The target is the UPF0102 protein GCM10010995_04080 from Fastidiosibacteraceae.

Target sequence: MSRSIGGEAENKALVFLETQGFSLIAKNFLTPLGEIDLIGQIADVLIFVEVKARKSAQFGSALEMVTKSKQIKVRKTAQVFLQQHPHYQHAECRFDVIGMTGDDIQWVQAAF

Starting antibody Fv, numbered sequentially along each chain: VH: QITLKESGPTLVKPTQTLTLTCTVSGFSLTDYDVHWIRQPPGKALEWLGVITSKGRTVYNAAFMSRLTITKDNSKNQVVLTMNNMDPVDTATYYCARGDPITDGYDYWGQGTLVTVSS VL: DIQMTQSPSSLSASVGDRVTITCKASQDILELLAWYQQKPGKAPKLLIYDASNLHTGVPDRFSGSGYGTDFTFTISSLQPEDIATYFCQQTLGWPITFGQGTKLEIK

Every structure and outcome described here is a computed prediction rather than a laboratory measurement.

## Step 1: Heavy-chain K54Y

Heavy-chain K54Y probably makes no real difference to predicted affinity. In CDR-H2, the lysine forms a salt bridge with target D37 but lies near the like-charged target K70. Tyrosine makes no stable contact, so losing an attraction and a repulsion together may balance out. The starting design remains the baseline.

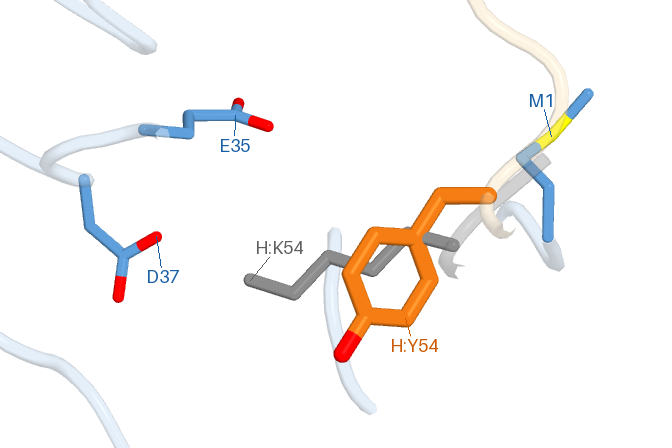
Heavy-chain K54Y, with the old side chain in gray, the new one in orange, and target M1, E35 and D37 in blue. Each close-up shows one of several predicted models, with close polar atoms joined by dashes; the text follows the consensus of the predictions, so the two can differ.

## Step 2: Heavy-chain T57I

The heavy-chain T57I variant gives a predicted gain in affinity. Neither side chain at this CDR-H2 position engages the target consistently. Elsewhere, light-chain L30 gains packing against target Q79, while heavy-chain K54 and D103 lose salt bridges to target D37 and K76, respectively. These shifts do not readily explain the gain. The substitution enters the baseline.

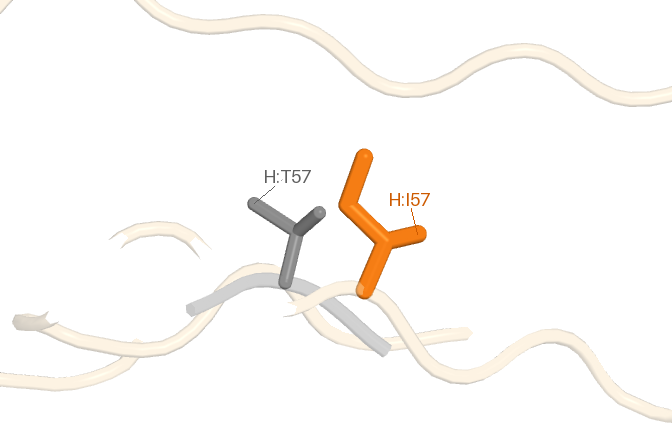
Heavy-chain T57I, with no target residue near enough to be drawn.

## Step 3: Heavy-chain R56Y

The sequence containing heavy-chain R56Y is predicted to bind far more loosely. This CDR-H2 arginine hydrogen-bonds to the backbone of target N28, rests against target L30 and pairs with target E35. The variant cannot be placed reliably on the target, so its contacts are unknown, but tyrosine plausibly lacks the charge and reach this site favors. The baseline keeps arginine.

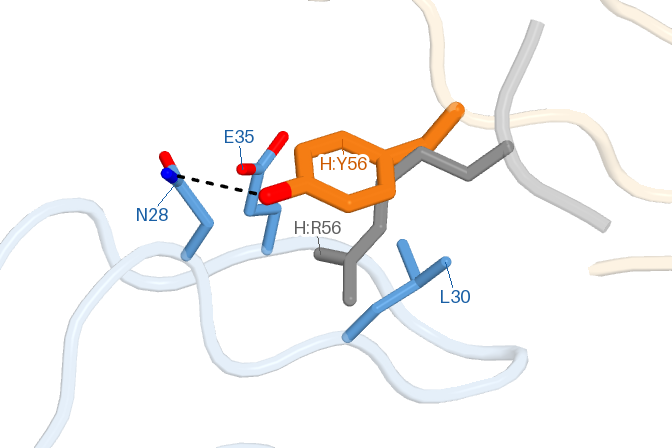
Heavy-chain R56Y beside target N28, L30 and E35.

## Step 4: Light-chain D28H and T91V

Together, light-chain D28H and T91V push predicted binding upward. In CDR-L1, position 28 trades a backbone hydrogen bond to target Q83 for packing against it. In CDR-L3, position 91 only grazes target P32 and L33, before and after. Heavy-chain D103 also recovers its salt bridge to target K76. Neither substitution can be credited alone, and both join the baseline.

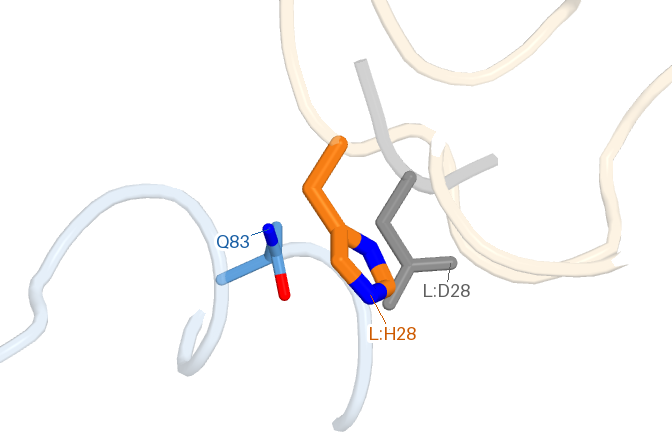
Light-chain D28H beside target Q83.

## Step 5: Light-chain L30A

Computationally, the binder carrying light-chain L30A compares very unfavorably with the baseline. The CDR-L1 leucine lies against Q79 on a target helix, whereas alanine merely brushes target Q83. Heavy-chain K54 also loses a salt bridge that it makes to target E35 in the baseline. Alanine is probably too short to cover the helix surface, and leucine stays.

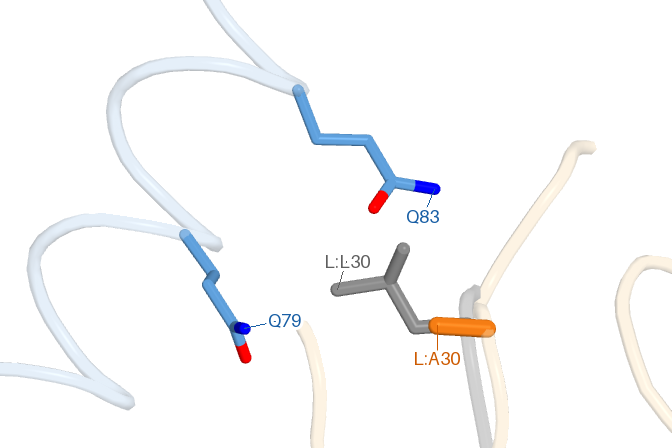
Light-chain L30A beside target Q79 and Q83.

## Step 6: Light-chain G93P

Once light-chain G93P is made, the modelled interaction weakens. The CDR-L3 glycine has only marginal contact with target P32, and proline adds equally faint contacts with target V80 and Q84. The salt bridges from heavy-chain K54 to target E35 and heavy-chain D103 to target K76 disappear. Proline's restricted backbone may alter how the antibody sits. Glycine is retained.

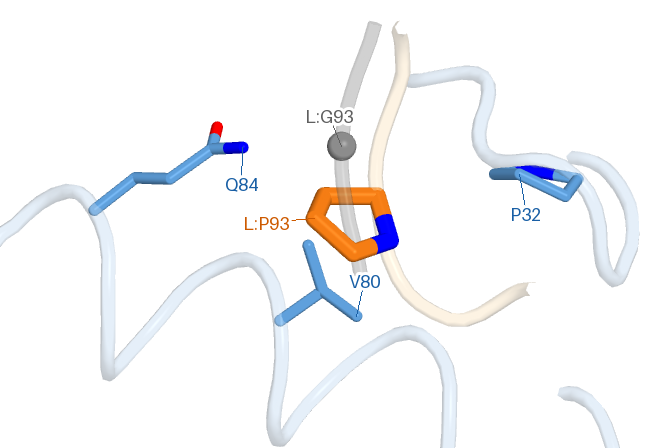
Light-chain G93P beside target P32, V80 and Q84.

## Step 7: Light-chain I96L

For light-chain I96L, the prediction reads as a loss in affinity. Both side chains pack against target P32 from CDR-L3, so the contacts leave the difference unexplained, although isoleucine's branching may fit the space better. The baseline is unchanged.

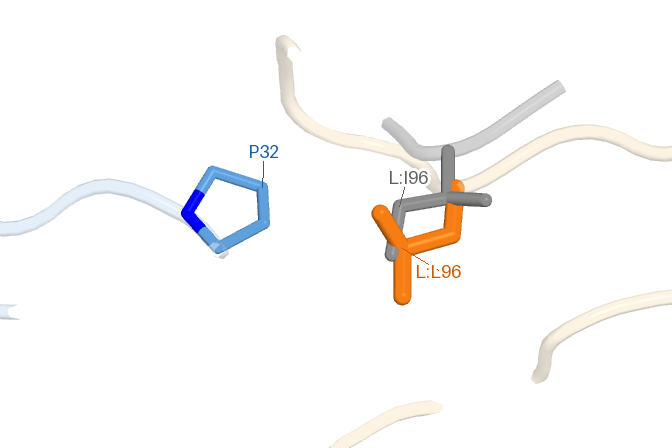
Light-chain I96L beside target P32.

## Step 8: Heavy-chain D103T

The heavy-chain D103T variant shows a predicted drop in affinity. The CDR-H3 aspartate packs against target L33 and forms salt bridges with target K73 and K76, while threonine preserves only the packing. Among other shifts, heavy-chain P100 exchanges its backbone hydrogen bond to target K73 for packing. A neutral side chain seems a poorer partner for these lysines, and aspartate stays.

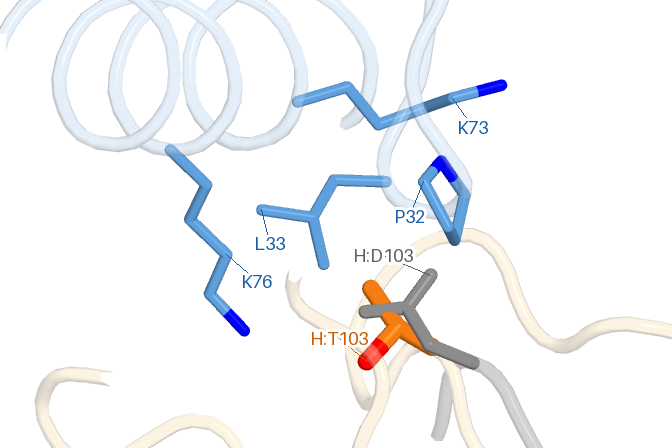
Heavy-chain D103T beside target P32, L33, K73 and K76.

## Step 9: Light-chain W94L

The sequence containing light-chain W94L is expected to bind much less tightly. Both CDR-L3 residues lie against target L30, T31 and P32, but only tryptophan hydrogen-bonds to the backbone of target L30. Heavy-chain P100 and D103 also lose their polar contacts with target K73, and new packing elsewhere does not compensate. The indole probably matters for both its breadth and its hydrogen-bond donor. The baseline keeps tryptophan.

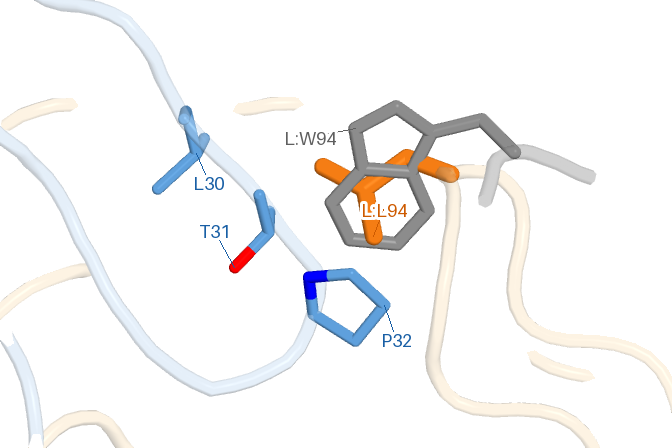
Light-chain W94L beside target L30, T31 and P32.

## Step 10: Heavy-chain R56K and light-chain W94G

Heavy-chain R56K with light-chain W94G drives predicted binding sharply downward. The original residues both cover target L30 and hydrogen-bond to the target backbone, and without them no dependable binding arrangement emerges. Lysine keeps the charge but lacks the guanidinium group, while glycine removes the side chain altogether. Their effects cannot be separated, and neither is adopted.

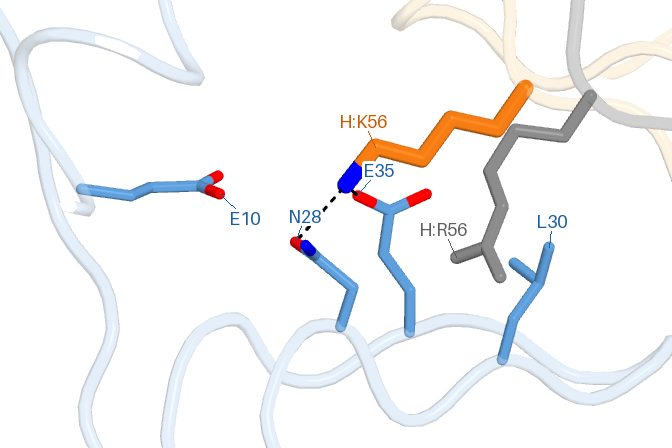
Heavy-chain R56K beside target E10, N28, L30 and E35.

## Step 11: Heavy-chain V58Y and D99E

In the computed comparison, the binder carrying heavy-chain V58Y and D99E falls far below the baseline. Position 58 in CDR-H2 still only skims target L30, and position 99 in CDR-H3 still has no persistent contact. However, heavy-chain R56 loses its packing against target L30, and its hydrogen bond to target N28 no longer involves the backbone. Heavy-chain K54 switches from target E35 to D37, near target K70. The pair may therefore act indirectly by disturbing CDR-H2. Both are discarded.

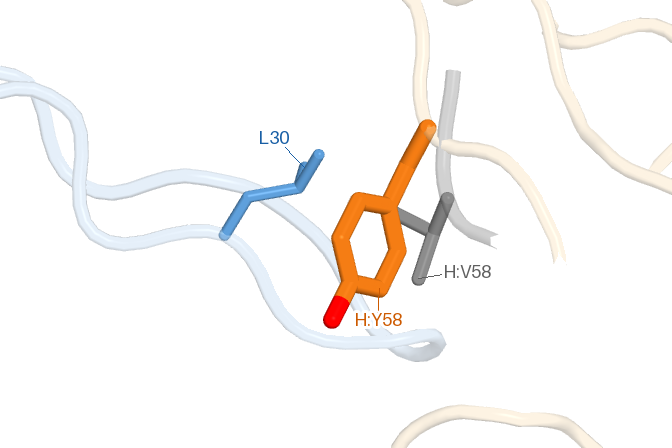
Heavy-chain V58Y beside target L30.

## Step 12: Heavy-chain R56Y and light-chain L92Y

With heavy-chain R56Y and light-chain L92Y in place, the predicted interaction is undermined. Heavy-chain Y56 rests against target E35 but loses arginine's salt bridge and its contacts with target N28 and L30. In CDR-L3, light-chain Y92 keeps leucine's contact with target V80 and adds packing and a hydrogen bond to target Q83. These additions apparently fail to offset the missing arginine, and the baseline stands.

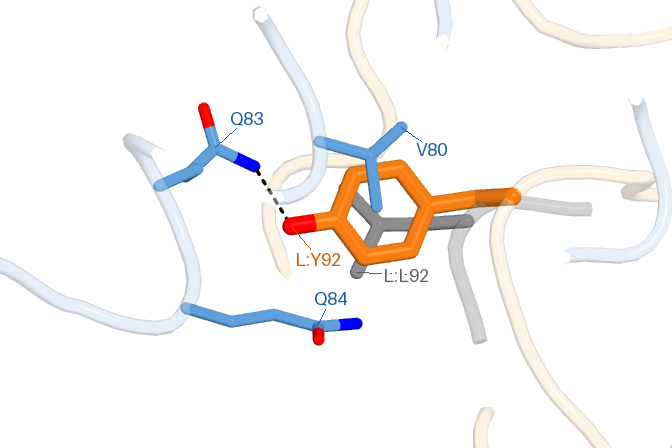
Light-chain L92Y beside target V80, Q83 and Q84.

## Step 13: Heavy-chain R56L and light-chain V91L

The variant combining heavy-chain R56L and light-chain V91L has lower predicted affinity. Heavy-chain L56 still covers target L30 but loses the polar contacts with target N28 and E35. Light-chain L91 packs against target P32, which valine scarcely reaches. The lost polar contacts are a likely cause, although neither substitution is tested alone. Neither is kept.

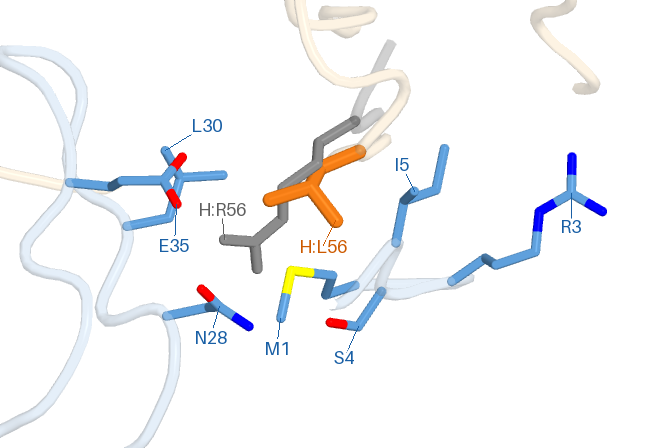
Heavy-chain R56L with surrounding target residues, including N28, L30 and E35.

## Step 14: Heavy-chain G98R

The sequence containing heavy-chain G98R is predicted to bind more tightly. The CDR-H3 glycine has no lasting target contact, and arginine brings a positive charge close to target K73. That would ordinarily be unfavorable, so the contacts do not account for the gain, and an effect on loop conformation is only a conjecture. The substitution joins the baseline.

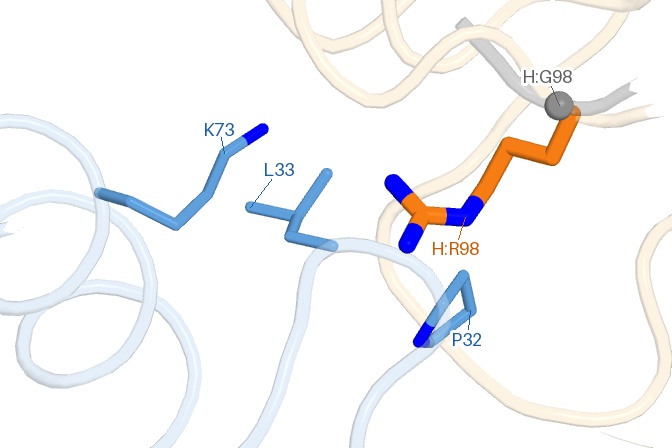
Heavy-chain G98R beside target P32, L33 and K73.

## Step 15: Heavy-chain D103V and light-chain L92V

Heavy-chain D103V and light-chain L92V together move predicted binding downward. Heavy-chain V103 packs against target L33 and K73 but cannot form aspartate's salt bridge, and heavy-chain P100 loses its backbone hydrogen bond to the same lysine. Light-chain position 92 shifts its packing from target Q83 to V80. The lost charge plausibly contributes, as in step 8, though its effect is not isolated here. The baseline is retained.

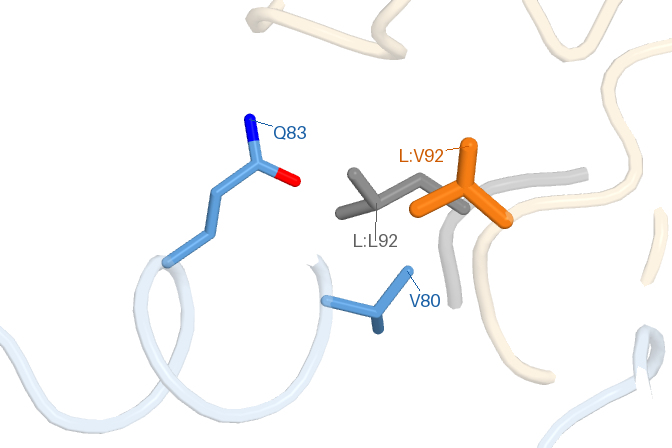
Light-chain L92V beside target V80 and Q83.

## The final design and the target's preferences

The best design carries heavy-chain T57I and G98R with light-chain D28H and T91V. It is predicted to bind far better than the starting design, and its interface is modelled with confidence.

Final sequence: VH: QITLKESGPTLVKPTQTLTLTCTVSGFSLTDYDVHWIRQPPGKALEWLGVITSKGRIVYNAAFMSRLTITKDNSKNQVVLTMNNMDPVDTATYYCARRDPITDGYDYWGQGTLVTVSS VL: DIQMTQSPSSLSASVGDRVTITCKASQHILELLAWYQQKPGKAPKLLIYDASNLHTGVPDRFSGSGYGTDFTFTISSLQPEDIATYFCQQVLGWPITFGQGTKLEIK

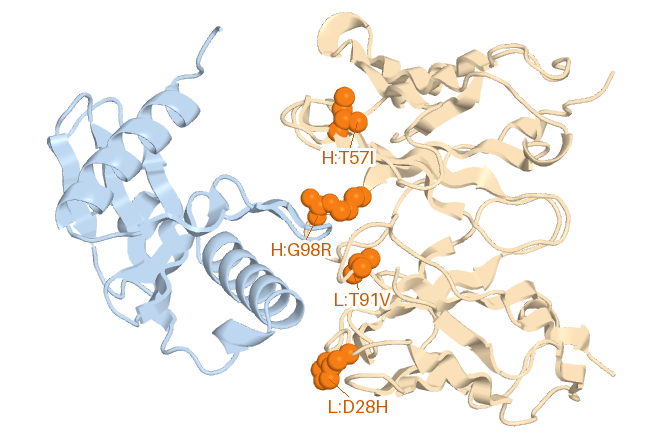
The final complex, with the target in pale blue, the binder in pale orange and the side chains that differ from the start as orange spheres.

Along target residues N28 to E35, the predictions favor side chains that combine packing with hydrogen bonds to the backbone: arginine at heavy-chain 56 and tryptophan at light-chain 94. Hydrophobic light-chain L32, V91 and I96 cover target P32 and L33. Heavy-chain K54 joins heavy-chain R56 in pairing with target E35, although it appears replaceable in the starting design.

On the target's helical surface, they favor acidic residues facing the lysines, with heavy-chain D103 at target K73 and light-chain D50 at target K76, supported by the backbone of heavy-chain P100. Target Q79 and Q83 are covered by sizeable side chains, namely light-chain H28, L30 and L92. Heavy-chain I57 and R98 are also favored, for reasons their contacts do not reveal.

The predictions argue against replacing heavy-chain R56 or light-chain W94, neutralizing heavy-chain D103, shortening light-chain L30, placing proline at light-chain 93, or combining heavy-chain V58Y with D99E. Even a conservative substitution that preserves its contact, such as light-chain I96L, can lower predicted affinity.